# An antibody against a Clostridium peptide modification protein

The target was a CXXX repeat peptide modification system protein from Clostridium senegalense, or possibly one domain of it. The site was a largely helical surface with a short loop beside it.

Target sequence: MKVMGYIDTYEKNKILVIYEKMLALKELSYSVEDYVDNKEEKNSLIKSIKLDFSNEEINYEKNWNELIKKYNWKIDSSENLILNFNDNTVLIKE

The binder was an antibody Fv, made of paired heavy and light variable domains.

Starting design: VH: EVQLLESGGDLIQPGGSLRLSCAASGVTLSDYYMSWVRQAPGKGLEWVSIIGIYSRTSYADSVKGRFTISRDNSKNTLYLQMHSLRAEDTAVYYCARLNSDGSMDVWGKGTTVTVSS VL: DIVMTQSPSFLSASVGDRVTITCRASQGNILFTAWYQQKPGKAPKLLIQADDTLASGVPSRFSGSGSGTEFTLTISSLQPEDFATYYCQQYGFRTITFGQGTKVEIK

Co-folded model of the target and the binder:
Amino acid sequence: MKVMGYIDTYEKNKILVIYEKMLALKELSYSVEDYVDNKEEKNSLIKSIKLDFSNEEINYEKNWNELIKKYNWKIDSSENLILNFNDNTVLIKE
Amino acid sequence: EVQLLESGGDLIQPGGSLRLSCAASGVTLSDYYMSWVRQAPGKGLEWVSIIGIYSRTSYADSVKGRFTISRDNSKNTLYLQMHSLRAEDTAVYYCARLNSDGSMDVWGKGTTVTVSS
Amino acid sequence: DIVMTQSPSFLSASVGDRVTITCRASQGNILFTAWYQQKPGKAPKLLIQADDTLASGVPSRFSGSGSGTEFTLTISSLQPEDFATYYCQQYGFRTITFGQGTKVEIK
Repeated sequence: MKVMGYIDTYEKNKILVIYEKMLALKELSYSVEDYVDNKEEKNSLIKSIKLDFSNEEINYEKNWNELIKKYNWKIDSSENLILNFNDNTVLIKE
Repeated sequence: EVQLLESGGDLIQPGGSLRLSCAASGVTLSDYYMSWVRQAPGKGLEWVSIIGIYSRTSYADSVKGRFTISRDNSKNTLYLQMHSLRAEDTAVYYCARLNSDGSMDVWGKGTTVTVSS
Repeated sequence: DIVMTQSPSFLSASVGDRVTITCRASQGNILFTAWYQQKPGKAPKLLIQADDTLASGVPSRFSGSGSGTEFTLTISSLQPEDFATYYCQQYGFRTITFGQGTKVEIK
């Protein structure tokens, strides 16, 4: 892994909130699968959760693109960027 | 009328390189996720790569490290840069526009890549 | 990687028959599925999106259903123009995978 740089706490928190929302939506889908018995209600809730997750993925991409532009990082693929939430380090998986 | 038109397919030797293009009309490519999908002769569809609205990219394991998806918003054109081509890369290559649910509602006609000695 | 397995691989049926094609995912973390029709020498055509939503301009005899790891495409009354190969597709949080295809022939 190669260090690309560091971001400030405000920038880290924006990414972290989105990441935490995505994790919460995954956990909610497991709860709906396990505890909702009515098939029609279950399917409707799961579809809604999937749509919300898809929208948060787009928001995640948007925030990463803003950081790439701000810090002028030269990268071939953004899928390889990783944020360490503990120390605000941005890494690239080579 | 939304249209996608692929080009750049050719006959090439193993280890060679090609760049495929997908020109779009009637749509702004940067508003959509875009994908490359290939189909070997007599075989099924195989997903190759996707590029998101904010340029997040992902690749099938079979092409990772060899292929690069990109787009030029000023030319409204999607690209697939291919390196280290192998016989198993022989296929018709389609570009496709994605809906937010990942379904591909607009496809090009395809461009043929043949990798042969 | 999620593998999508279609069943059957080949199907022969008469005009008017009800046809069901099944697609099974190797894992349950699929976001959405879609179904495509492809005729020889043509690009695929979207039939069903978001698991069960009929795509624009597609005849109502086509329907999709399923959840979790099992999904189906149903043709309620097979027509002569439905001779084609059908593919399922998954869209996950990270990747796209197609099934291997089901070729439908009309007797």

The structures and outcomes here were all computed by prediction, so they are plausible guesses rather than measurements. Each round tested one substitution on the working design, the best one up to that point. Antibody residues are labelled heavy or light, and numbering runs sequentially along each chain instead of following an antibody scheme.

## The light chain loops and the heavy chain edge

Round 1 made light G92Y in CDR-L3, the third binding loop of the light chain. The starting antibody could not be placed reliably on the target, so the glycine had no contacts to describe. The variant ranked better and became the working design. Its tyrosine lay against target Phe53, suggesting that an aromatic ring supplied a foothold where glycine had no side chain to offer.

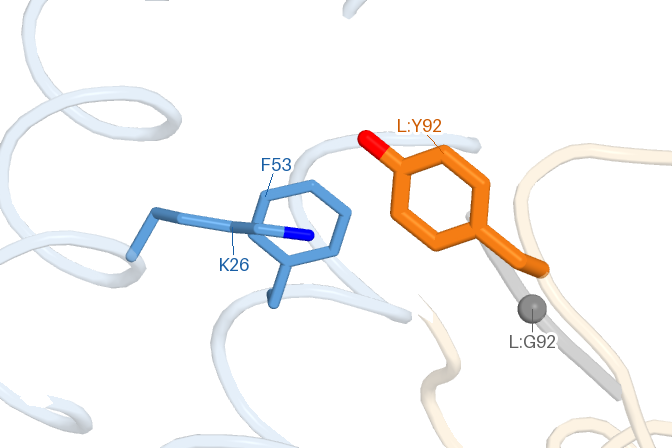
Light G92Y near target Lys26 and Phe53, with the old residue in gray, the new side chain in orange and target residues in blue. Here and below, any dashes link polar atoms that lie close in one sampled model; a bond that most other predictions lack is treated as absent in the text.

In round 2, light D51S replaced a CDR-L2 aspartate that formed a salt bridge with target Lys50. It ranked far worse, and the antibody's placement became uncertain. Serine is shorter and uncharged, so it probably could not hold the lysine as the carboxylate had.

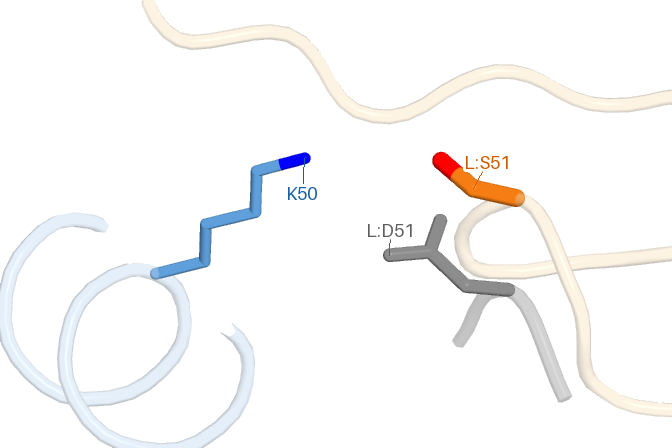
Light D51S beside target Lys50.

Round 3 tried heavy T57Y in CDR-H2. The threonine rested against target Ser77 and made several hydrogen bonds with it, one between backbones, plus another to the backbone of target Ser78. The tyrosine version ranked far worse and had no dependable pose. A large ring may have been hard to fit where the chains ran so close.

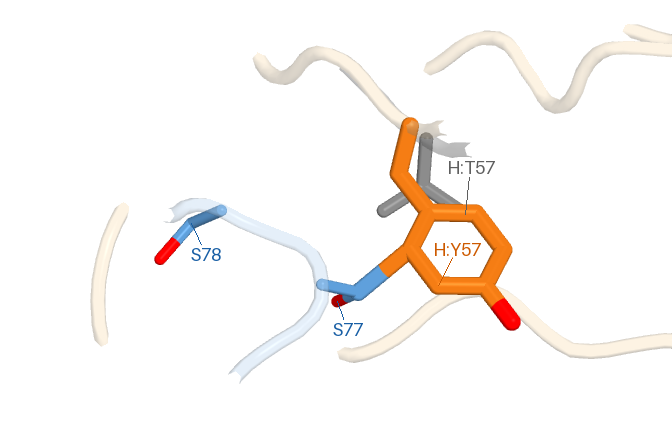
Heavy T57Y with target Ser77 and Ser78.

Light D52V, in round 4, changed the CDR-L2 aspartate that was salt-bridged to target Lys47. The result ranked far worse, with no clear binding arrangement. Valine cannot pair with a charge, and the two neighboring aspartates apparently each needed to engage their own lysine.

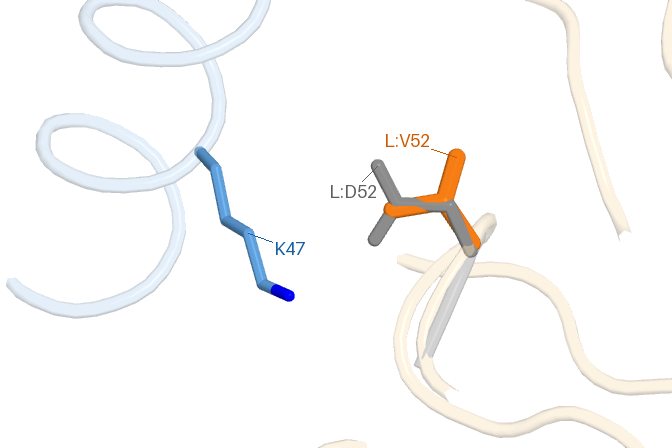
Light D52V laid onto the earlier design's pose, with target Lys47.

Round 5 made heavy T57E, replacing the threonine bonded to target Ser77 and Ser78. This also ranked far worse and left the pose unresolved. Repulsion from nearby target Glu79 was possible, but neutral tyrosine had fared just as poorly, so the loss of threonine's compact hydrogen-bonding shape was the simpler explanation.

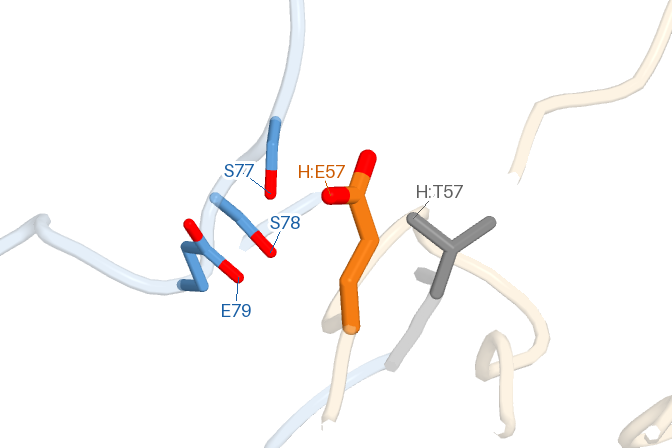
Heavy T57E with target Ser77, Ser78 and Glu79.

In round 6, heavy Y59F removed the hydroxyl from a ring that leaned on target Ser78. It ranked about the same and was not kept. Phenylalanine made the same contact, which implied that the hydroxyl added little.

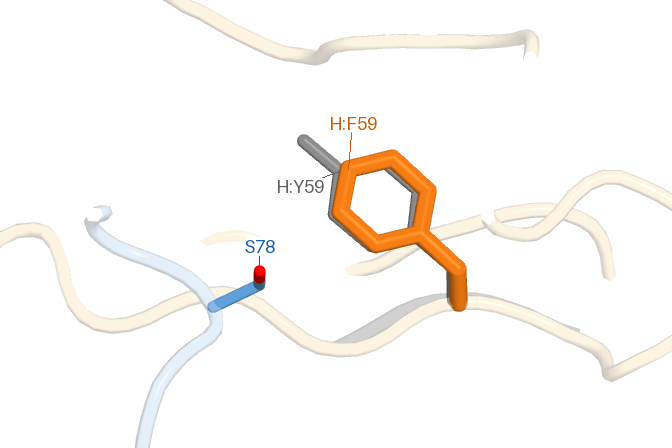
Heavy Y59F beside target Ser78.

## Target Glu61 and the neighboring loop

Round 7 introduced light R94F in CDR-L3. The arginine lay against target Glu61, formed a salt bridge with it and hydrogen-bonded to target Asn80. The variant ranked far better, and the substitution joined light G92Y in the working design.

Phenylalanine still touched target Glu61, which now took hydrogen bonds from the backbones of heavy Ile53, Tyr54 and Ser55. Meanwhile, heavy Tyr33 lost its bond to that glutamate, and heavy Arg56 lost its bonds to the backbone of target Asp76 and Ser77. Removing the arginine plausibly freed the glutamate to settle into CDR-H2, where several backbone amides could suit it better than one flexible charged partner.

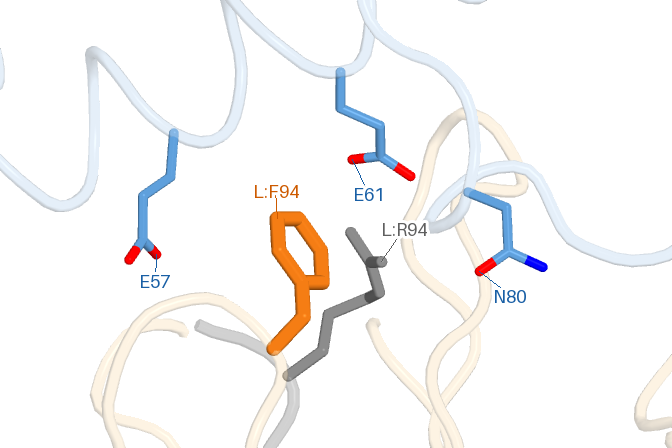
Light R94F with target Glu57, Glu61 and Asn80.

Heavy Y54R followed in round 8. The tyrosine spread across target Ile58, Glu61, Lys62 and Asn65, with its backbone bonded to Glu61. The design ranked far worse. Arginine formed a salt bridge with target Glu61 and reached Trp64 and Ser78, but the antibody shifted, and heavy residues 53 to 56 all lost their backbone bonds to the glutamate. The new charge pair seemed to have displaced a more valuable arrangement.

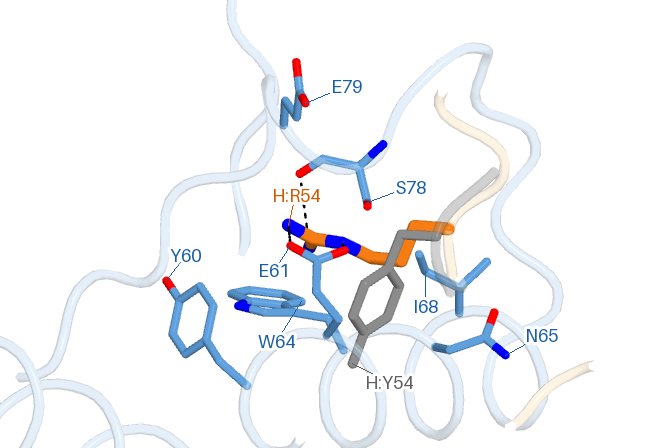
Heavy Y54R, with the old binder laid onto the new pose, among target Tyr60, Glu61, Trp64, Asn65 and Ser78.

Round 9 tested heavy I53R, at a residue that met target Glu61 only through its backbone. The ranking hardly moved, and isoleucine stayed. Arginine preserved that hydrogen bond, presumably because its side chain played little part in the interface.

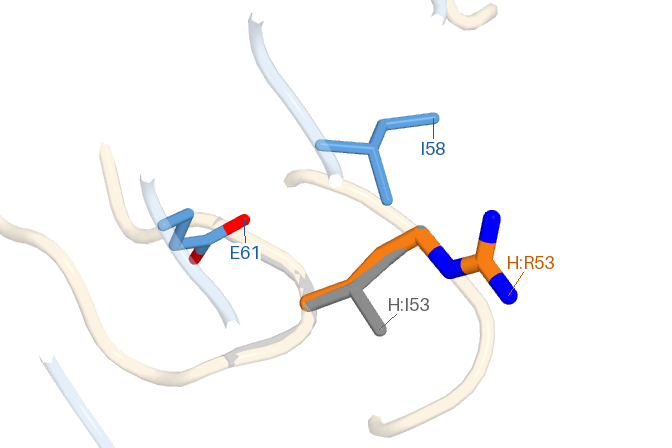
Heavy I53R with target Ile58 and Glu61.

Round 10 repeated heavy T57Y on the newer working design, where the threonine hydrogen-bonded to target Ser77 and, through its backbone, to Ser78. Again it ranked far worse. This time a pose survived, with the tyrosine against target Asp76 and Ser77 and its backbone bonded to Ser77. Heavy Ser58 and Tyr59 lost their bonds to target Glu79. The bulkier residue probably disturbed the close fit between the two loops.

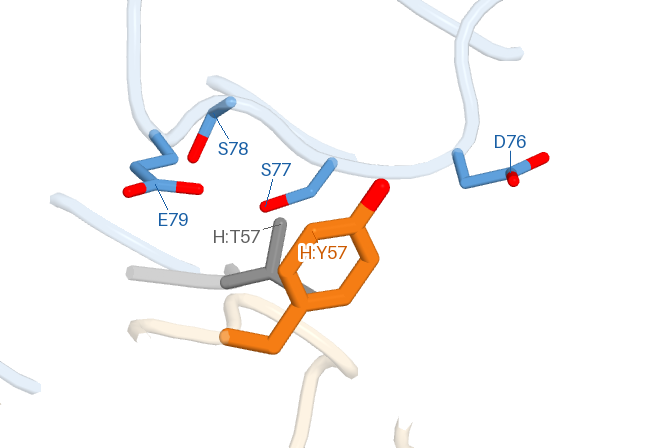
Heavy T57Y with target Asp76, Ser77, Ser78 and Glu79.

In round 11, heavy R56F replaced an arginine that touched target Glu61 and Glu79 and gave Glu61 a backbone hydrogen bond. It ranked about level with the working design, which was retained. Phenylalanine kept those contacts and added target Tyr60 and Ser78. Nearby, heavy Lys64 gained a salt bridge to target Glu79, while heavy Ser55 lost its bond to Glu61, so gains and losses may have cancelled.

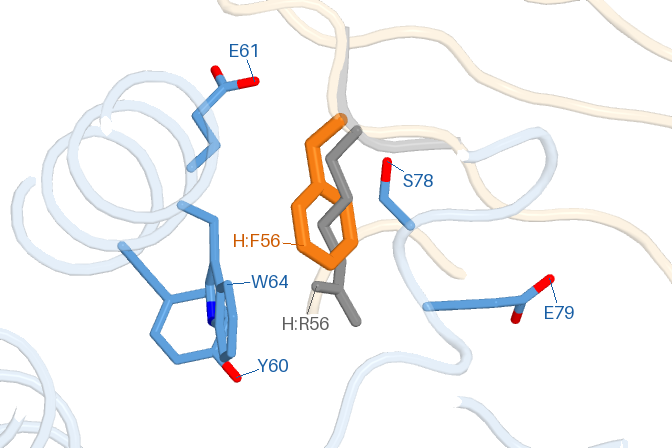
Heavy R56F with target Tyr60, Glu61, Trp64, Ser78 and Glu79.

## CDR-L1 and CDR-H2 along the helices

Round 12 made light N29D in CDR-L1, where the asparagine only grazed target Tyr30. The variant ranked much the same and was set aside. Aspartate gained a hydrogen bond to the tyrosine, but such a peripheral bond may have been worth little more than one to water.

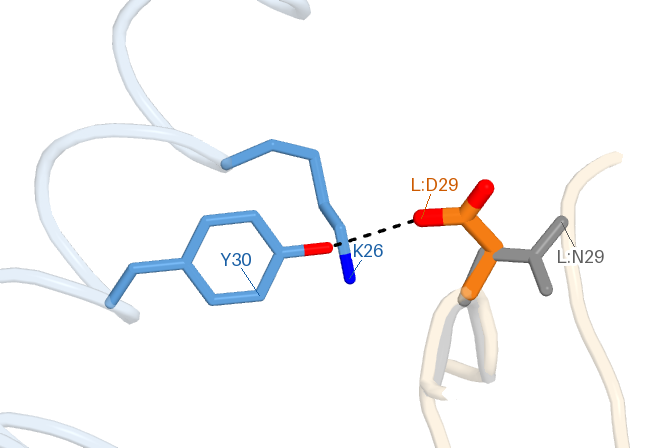
Light N29D with target Lys26 and Tyr30.

Heavy S55D, in round 13, altered a serine whose backbone bonded to target Glu61. It ranked neither better nor worse and was not adopted. The bond persisted despite the added negative charge, again suggesting that the main chain did the work.

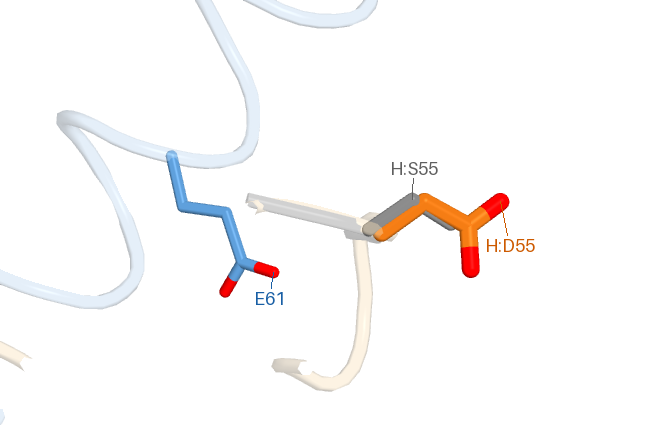
Heavy S55D beside target Glu61.

Round 14 tried light L31G. The leucine sat against target Lys50 and Phe53 and made a backbone hydrogen bond to Lys50. Glycine ranked better and was carried forward. It kept the bond while giving up the packing, and neighboring light Phe32 gained contact with target Lys47.

Across the interface, heavy Thr57 moved its backbone bond from target Ser78 to Ser77, and heavy Ser58 and Tyr59 lost their bonds to Glu79. Those two bonds were therefore unlikely to explain round 10 on their own. A smaller, more flexible residue may have let the antibody seat more comfortably, though the contacts did not clearly explain the gain.

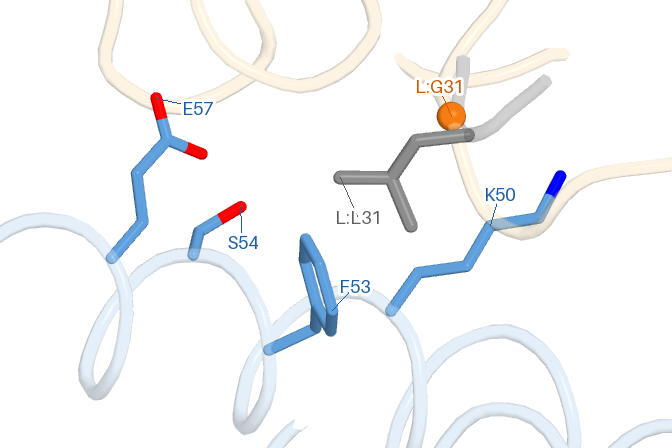
Light L31G with target Lys50, Phe53, Ser54 and Glu57.

In round 15, heavy I53R was tested on this updated design, where the isoleucine still offered target Glu61 just a backbone bond. Once more it ranked about the same and was not kept. The bond remained, consistent with a position tolerant of either side chain.

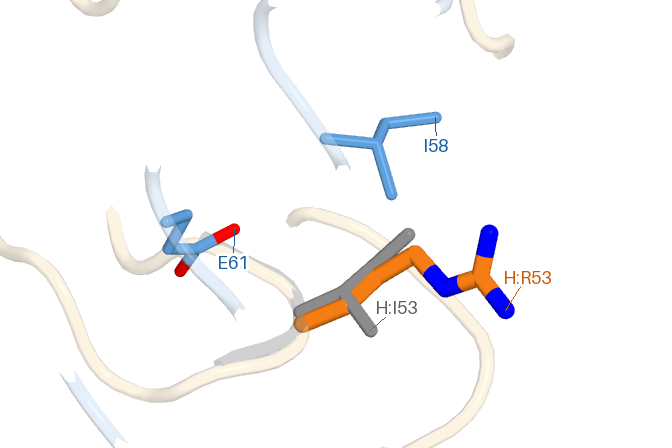
Heavy I53R near target Ile58 and Glu61.

Round 16 revisited heavy Y54R, with the tyrosine still covering target Ile58, Glu61, Lys62 and Asn65. It ranked far worse and was discarded. Arginine paired with target Glu61 and touched Trp64, Asn65 and Ile68, but the four backbone bonds to the glutamate vanished again. Competition for that carboxylate, along with loss of the ring's packing, was the likely cause.

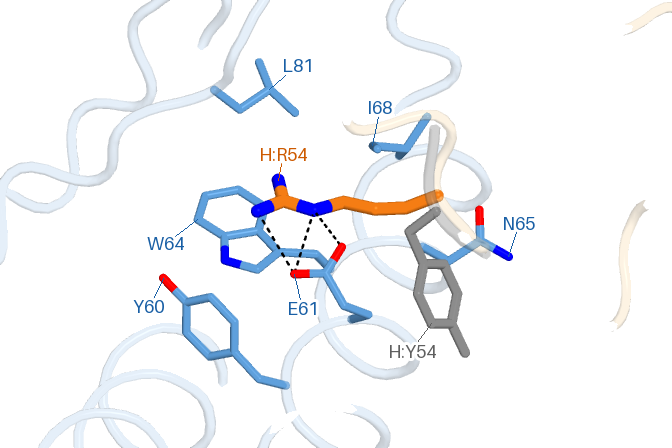
Heavy Y54R, with the old binder laid onto the new pose, among target Tyr60, Glu61, Trp64, Asn65 and Ile68.

## The whole interface

The best design overall carried light L31G/G92Y/R94F. It ranked far better than the start and had a confidently predicted interface.

Final design: VH: EVQLLESGGDLIQPGGSLRLSCAASGVTLSDYYMSWVRQAPGKGLEWVSIIGIYSRTSYADSVKGRFTISRDNSKNTLYLQMHSLRAEDTAVYYCARLNSDGSMDVWGKGTTVTVSS VL: DIVMTQSPSFLSASVGDRVTITCRASQGNIGFTAWYQQKPGKAPKLLIQADDTLASGVPSRFSGSGSGTEFTLTISSLQPEDFATYYCQQYYFFTITFGQGTKVEIK

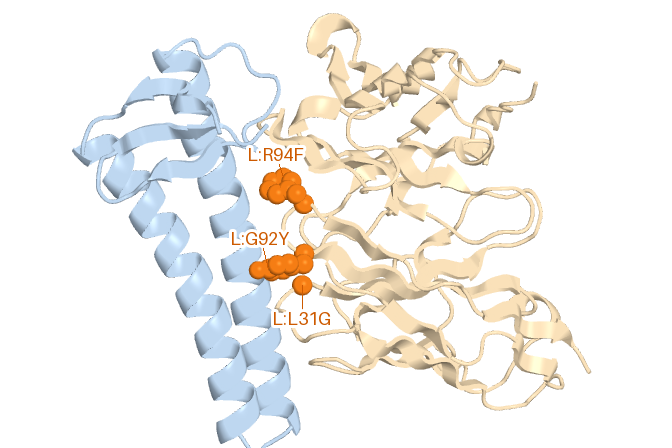
The final complex, with the target in pale blue, the antibody in pale orange and the substituted residues as orange spheres.

On the light chain, the predictions favored aspartates at 51 and 52 to meet target Lys50 and Lys47, a tyrosine at 92 against target Lys26 and Phe53, and a phenylalanine at 94 against target Glu57 and Glu61. At light 31, glycine was preferred to leucine.

On the heavy chain, they favored cradling target Glu61 with the backbone of residues 53 to 56, with a tyrosine at 54 lying along the helix and a compact threonine at 57 against target Ser77. Heavy 53, 55, 56 and 59 and light 29 tolerated the substitutions tried, without benefit. The changes to avoid, by these predictions, were removing either CDR-L2 charge, lengthening the side chain at heavy 57, and placing arginine at light 94 or heavy 54, where a salt bridge to target Glu61 appeared to come at the expense of its backbone partners.